Side-chain replacements in a minibinder against a DUF4440 domain-containing protein

Target, a DUF4440 domain-containing protein from an Acidobacteriota bacterium: MGALEFSSRSQAADRGECKMTEAEVLRMHVDLFNGALKSRAWDQLAAIYSDDYMLVRPDGSVLSKEEVLKDLRVGGLEFKNIEIADTKVRIHGDTAILTAVSRTVTSRQAEATTSHFRLVAVYAAEQGRPRLVHFQSVLLPN

Starting binder, 88 residues: NLNRARFSEPEYEAFNELLVFARRVAGSPDARERLEEAARRIIERAARQGVPEEELEAVRRLLEEVIRRFEENGYSREFIDYLWFQVF

Here is the predicted structure of the unmutated complex.
Amino acid sequence: MGALEFSSRSQAADRGECKMTEAEVLRMHVDLFNGALKSRAWDQLAAIYSDDYMLVRPDGSVLSKEEVLKDLRVGGLEFKNIEIADTKVRIHGDTAILTAVSRTVTSRQAEATTSHFRLVAVYAAEQGRPRLVHFQSVLLPN
Amino acid sequence: NLNRARFSEPEYEAFNELLVFARRVAGSPDARERLEEAARRIIERAARQGVPEEELEAVRRLLEEVIRRFEENGYSREFIDYLWFQVF
């Protein structure tokens, strides 16, 4: 398929497709994803998660997109504040790997706590849009 | 062990209530007894609200597992904060 490779290069130059830049990945994560968590915007979250999204939790459990949306909606957790720092974005083709340190304030039944952790979030371009395909975190000492 | 993705709504409600209470009593010398009392109150409330017996037994097993794991981790707030964080 050598002729298609030449075509693909030409198509990439002409298409206004999603480009995975550091700025675009940070906007997707900080403004859109974290914003949707804080506002409990379930439809926006569902649009950001890839259909094959995987969450790996610190206890080793693994959740799919539908499982995490159910847990967020029914589980009673509210995100009060999400601050990230030490951000690094590594671009590999149509995939971006974001790592950062977070201090996230959550509450349940009016009881609040701050979690300090390092996150890994992976975004992939799907049909012209970045979608969150993987999230994983490790708790850090306070 | 704790697969929250498979919780029923009564299990979610009970888990969250016990977790919040566990965080408050973490480090207390009577944490075990207070957690067991809280679990009994949670079950009694769920029964009064009409939760079917099969679901009540599942809720009881869940709360017993949470208390056992909290005990295994020395009733520490750090462990409760670890369980707390399992959310996105």

The site combines hydrophobic target residues, including L37, L72, L77, F79 and F117, with charged ones such as R57, D59, D71, R108 and E111. The binder meets it with an N-terminal loop, helices 1 and 4, and a C-terminal tail. Nothing here is measured in a laboratory: the structures and the outcomes all come from computation. Each trial makes one or more replacements in the best design so far and is compared with it.

With R4F/Y82E, the binder is predicted to hold the target less firmly. In the N-terminal loop, R4 lies near the like charges of target R57 and R108, whereas F4 rests against target D71. In helix 4, Y82 hydrogen-bonds to the backbone of target P58 and D59 and lies against both, while E82 keeps only the contact with target L139. An acid may be unwelcome near D59, but the two effects cannot be separated.

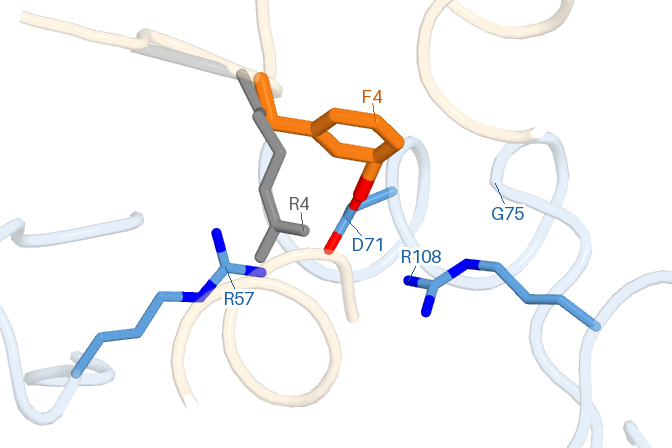
R4F with target R57, D71, G75 and R108; in the close-ups the old side chain is gray, the new one orange and target residues blue. Throughout, dashed lines are the polar contacts of just the one model drawn; the text counts only contacts that most of the models share.

Introducing E9R gives a decline in predicted binding. E9, in helix 1, sits against target V74, which R9 hardly reaches. The lost packing may contribute, as may the reversal of charge.

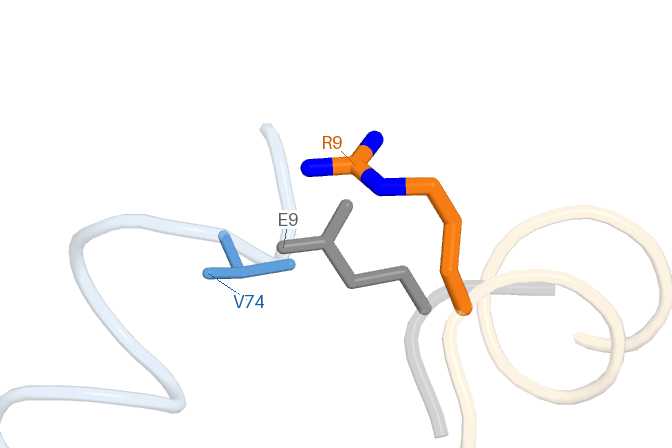
E9R with target V74.

For E9D/Y12M/Q86E, the predicted outcome is a large loss of affinity. The model cannot place this variant reliably, so only the earlier contacts are known. Binder E9 touches target V74, Y12 in helix 1 hydrogen-bonds to target D71, and Q86 in the tail lies against target R57 and D59. Methionine lacks the tyrosine hydroxyl, and E86 would bring an acid close to D59. Either could be costly.

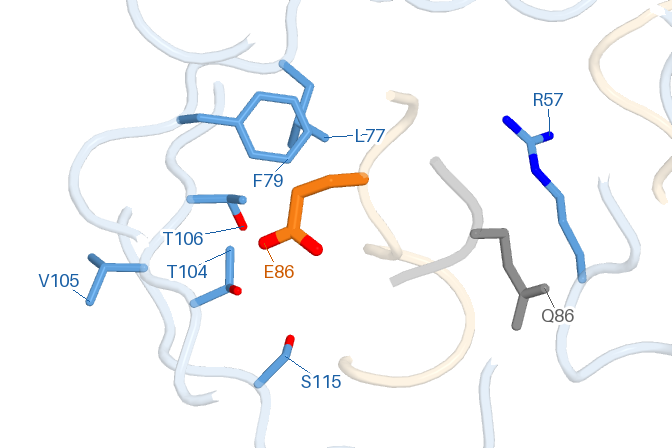
Q86E, with the variant laid onto the earlier pose, near target R57, L77, F79 and T106.

Binding of the V20D/F85M variant is computed to fall far below that of the best design so far. Again no dependable pose emerges. V20, in helix 1, normally lies against target R108 and E111, and F85 in the tail covers target P58, S115, F117, S137 and L139. Plausible causes are a new negative charge beside E111 and the loss of a broad aromatic face.

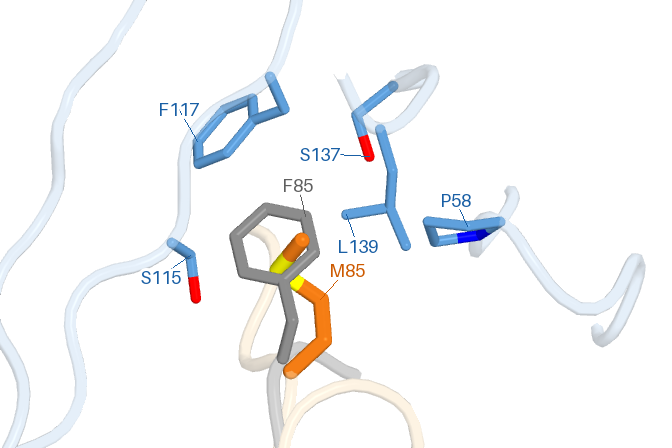
F85M with target P58, S115, F117, S137 and L139.

Versus the best design so far, R23K is predicted to bind better. In helix 1, R23 forms a salt bridge with target E111 and a hydrogen bond to target T113. K23 keeps the salt bridge and settles against both residues, suggesting that the slimmer lysine fits this surface more closely. The gain comes despite the loss of a backbone hydrogen bond from binder F88 to target Y53. R23K is carried forward.

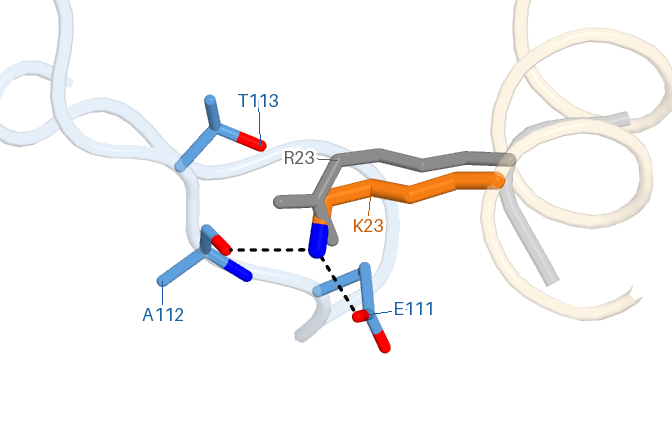
R23K with target E111, A112 and T113.

With K23Y/Q86E, the modelled hold on the target is much weaker. The variant has no trustworthy pose. Tyrosine cannot supply the salt bridge from binder K23 to target E111, and E86 again puts an acid at a position bordering target D59. Q86E now appears in two large losses, although neither isolates it.

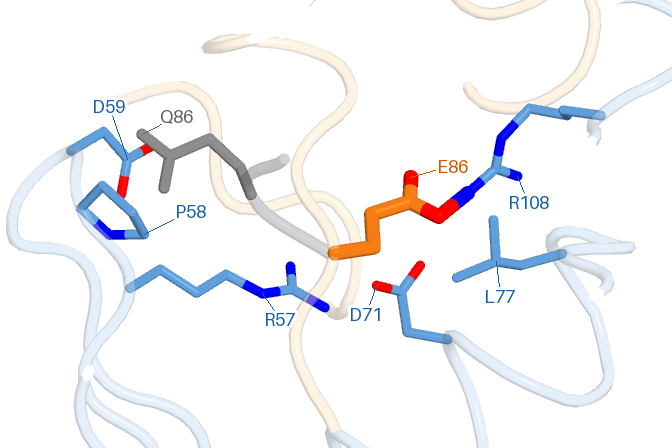
Q86E with target R57, P58, D59, D71, L77 and R108.

Introducing R4K/F85L lowers predicted binding. K4, like R4, leaves a positive charge near target R57 and R108. L85 still touches target F117 and L139 but no longer reaches P58, S115 or S137. Since the situation at position 4 changes little, the smaller footprint at 85 is the likelier cause, though it is not tested alone.

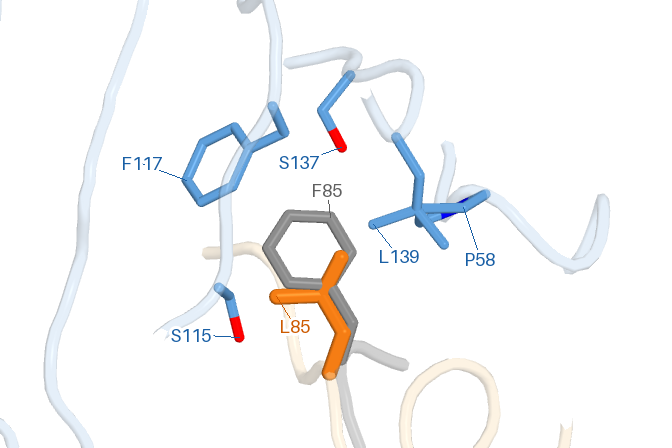
F85L with target P58, S115, F117, S137 and L139.

For A5R/F15Y, the prediction is a loss of affinity. A5, in the N-terminal loop, nestles against target L63 and E67, and its backbone hydrogen-bonds to target K70. R5 retains only L63. In helix 1, F15 just brushes target R108, and Y15 makes no lasting contact. Binder N3 gains a hydrogen bond to target D59, which hints that the bulky arginine shifts the loop.

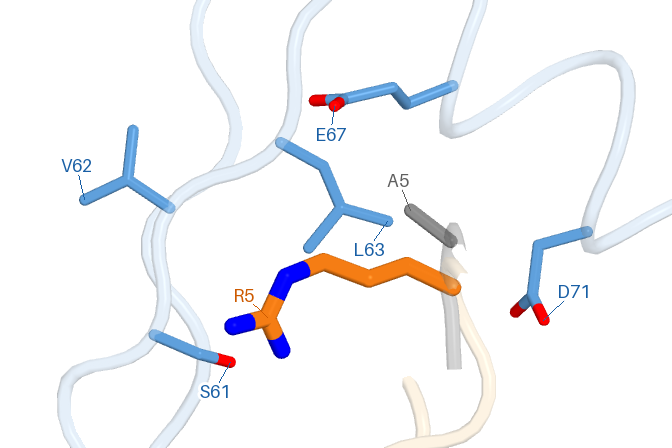
A5R with target S61, V62, L63, E67 and D71.

The R77F/W84P variant shows a large loss in computed binding relative to the best design so far. Its position on the target is uncertain. Both sites are in helix 4, where R77 has no consistent target contact. W84, however, lies across target S107, R108, E111 and T113, hydrogen-bonds to T106, and bonds to R108 through its backbone. Proline removes the indole ring and can distort a helix, making it the more probable cause.

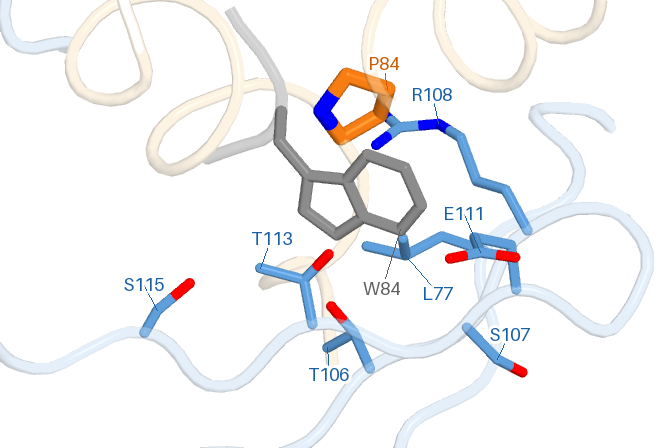
W84P, with the variant laid onto the earlier pose, near target T106, S107, R108, E111 and T113.

Versus the best design so far, R4T/E78R/V87G is expected to bind better. T4 removes the like charge near target R57 and hydrogen-bonds to both R57 and D71, which neither phenylalanine nor lysine does here. In helix 4, E78 has no stable contact, and R78 only skims target L139 and L140. In the tail, G87 gives up the packing of V87 on target L77 and R108 and sits loosely by L55, R57 and F135. Binder F88 regains its backbone bond to target Y53, perhaps because glycine lets the tail adjust. The credit cannot be divided, and all three replacements are kept.

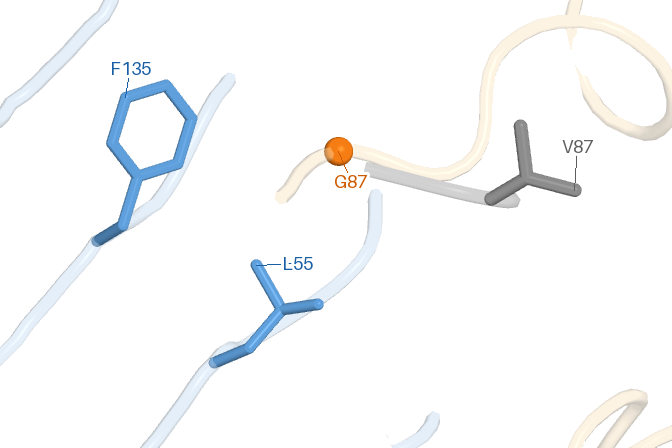
V87G, with the old binder laid onto the new pose, near target L55 and F135.

With R6Q/E13V, the binder is predicted to hold the target far less firmly. R6, in the N-terminal loop, lightly touches target E67 and K70, and Q6 drifts out of contact. E13, in helix 1, hydrogen-bonds to target Q109, which V13 only grazes. Hydrogen bonds from binder A5 to target K70 and from binder Y12 to target D71 also disappear, so the loss may reflect a wider loosening of this end of the binder.

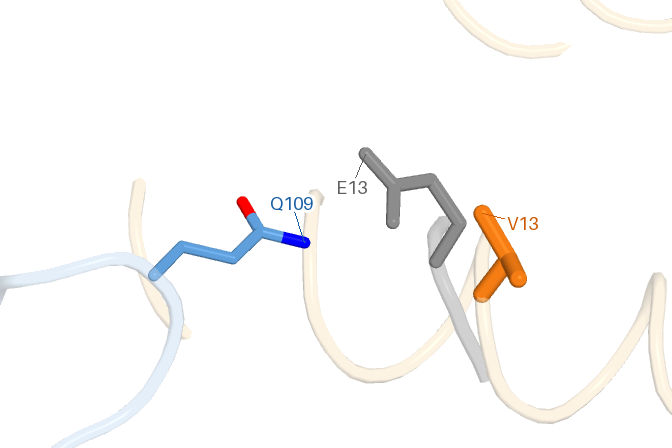
E13V with target Q109.

Introducing D81Q/F88V brings an improvement in predicted binding. Position 81, in helix 4, is marginal both before and after, moving from near target L139 and N142 to near T113 and T114. At the C-terminus, V88 trades target F33 for V68, keeps L37, L72 and F79, and preserves the backbone hydrogen bonds to Y49 and Y53. Binder F85 also moves off target P58 and onto L77 and F79. A smaller terminal residue may let the tail seat better, although removing the charge at 81 could also help. Both replacements are carried forward.

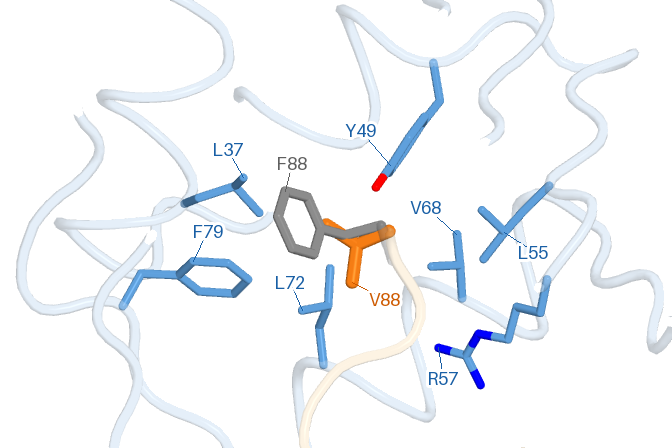
F88V with target L37, Y49, V68, L72 and F79.

For N3D/A5E/E17D, the predicted outcome is a steep loss of affinity. In the N-terminal loop, D3 loses the faint contact that N3 has with target V62 and L63. E5 keeps the contacts of A5 and adds a salt bridge to target R57, but lies close to the like charge of target E67. In helix 1, D17 hydrogen-bonds to target Q109, which E17 scarcely touches. Meanwhile, binder K23 loses a hydrogen bond to target T113, and Y12 no longer packs against target D71. Repulsion from the added acids may outweigh the new polar contacts.

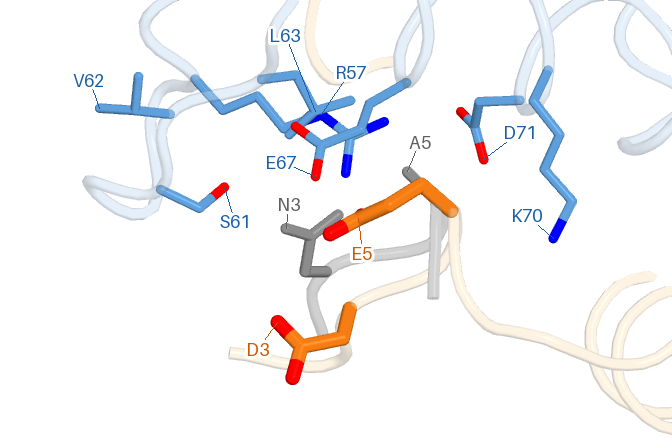
A5E and N3D with target R57, V62, L63, E67 and K70.

Binding of the Y12L variant is modelled as weaker than that of the best design so far. L12 stays against target V74 and G75 but loses both the packing and the hydrogen bond to D71. Hydrogen bonds from binder T4, F7 and K23 to target R57, K70 and T113, respectively, go as well. This single replacement suggests that the tyrosine helps hold neighboring contacts in place.

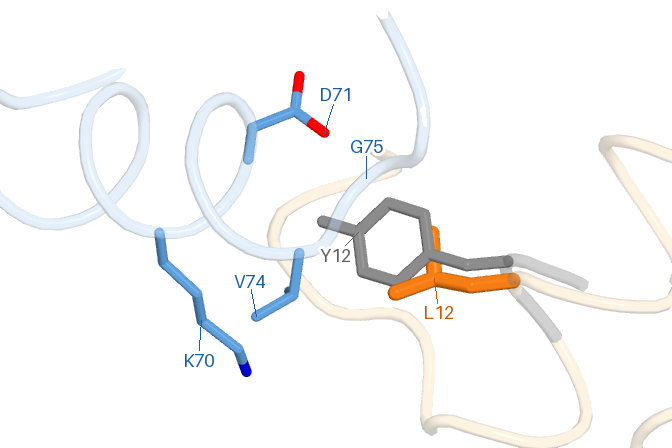
Y12L with target K70, D71, V74 and G75.

Versus the best design so far, E17R/Y82M has better predicted binding. R17, like E17, makes only glancing contact with target Q109. M82 keeps the packing on target P58 and D59 without the tyrosine's hydrogen bond to the D59 backbone, a bond now made by binder Q86. Binder N3 also gains contact with target L63 and a hydrogen bond to E67. Taken with Y82E, this suggests that uncharged packing matters more at 82 than a hydroxyl, although neither replacement there is isolated. E17R and Y82M are both retained.

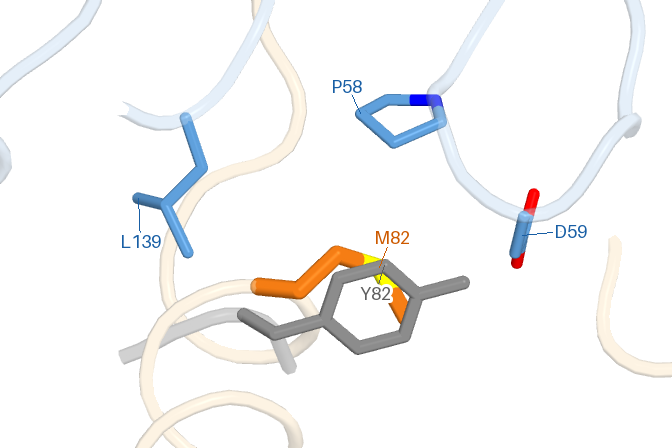
Y82M with target P58, D59 and L139.

With N3E/V20H/Q81H, the predicted grip on the target is much weaker. No reliable complex is obtained. Before the change, binder N3 hydrogen-bonds to target E67, V20 rests on target R108 and E111, and Q81 lies against target L139. E3 would face a like charge, and H20 might crowd its neighbors, but the cause remains open.

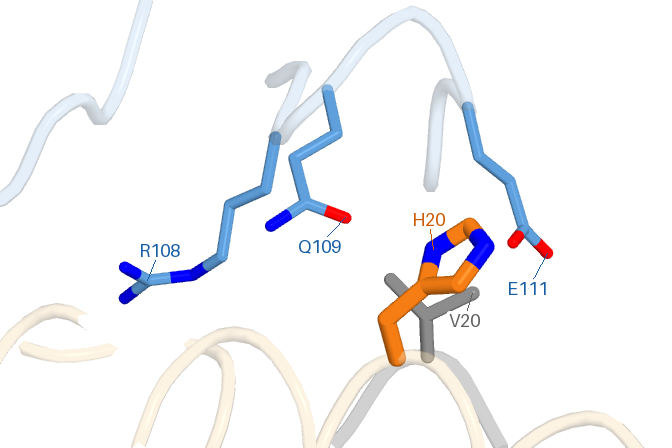
V20H with target R108, Q109 and E111.

Introducing R78A produces no real shift in predicted binding. By this stage R78 lies against target L139 and hydrogen-bonds to its backbone, whereas A78 is almost out of reach. These contacts appear to add little, and the best design so far keeps R78.

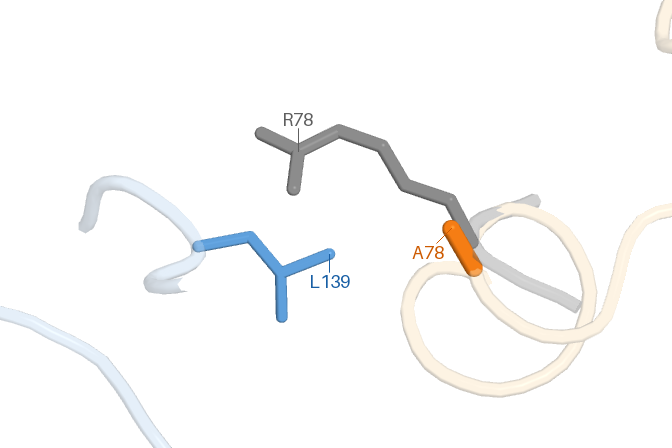
R78A with target L139.

The overall best design carries R4T/E17R/R23K/E78R/D81Q/Y82M/V87G/F88V. It is predicted to bind far better than the starting binder, and its interface is modelled with confidence.

Final binder: NLNTARFSEPEYEAFNRLLVFAKRVAGSPDARERLEEAARRIIERAARQGVPEEELEAVRRLLEEVIRRFEENGYSRRFIQMLWFQGV

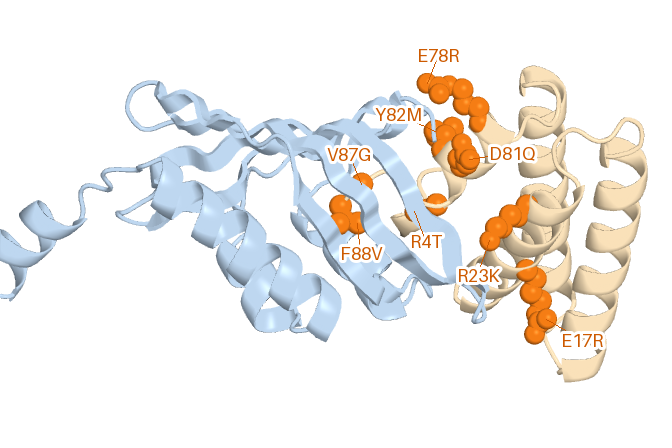
The whole final complex, with the target pale blue, the binder pale orange and the side chains that differ from the start as orange spheres.

The predictions favor a binder that anchors its C-terminal end in the target's hydrophobic surface. Binder W84 lies along target R108, E111 and T113, and an aromatic F85 covers target L77, F79 and F117. A compact V88 sits among target L37, V68, L72 and F79, following a flexible G87. Uncharged M82 and Q86 suit target P58 and D59. In helix 1, the favored residues are tyrosine at 12 for target D71, a hydrogen-bonding residue at 13 for target Q109, valine at 20, and lysine at 23 for target E111. The N-terminal loop does best with small, neutral side chains: N3 by target E67, T4 between target R57 and D71, and A5 against E67.

The predictions disfavor acids at binder positions 3, 5, 20, 82 and 86, which lie near target acids, along with arginine at 5 or 9 and the removal of the rings at 12, 84 or 85. Only the replacements at 9, 12, 23 and 78 are tested singly, with the side chain at 78 appearing dispensable, so the other preferences are inferred from combined changes.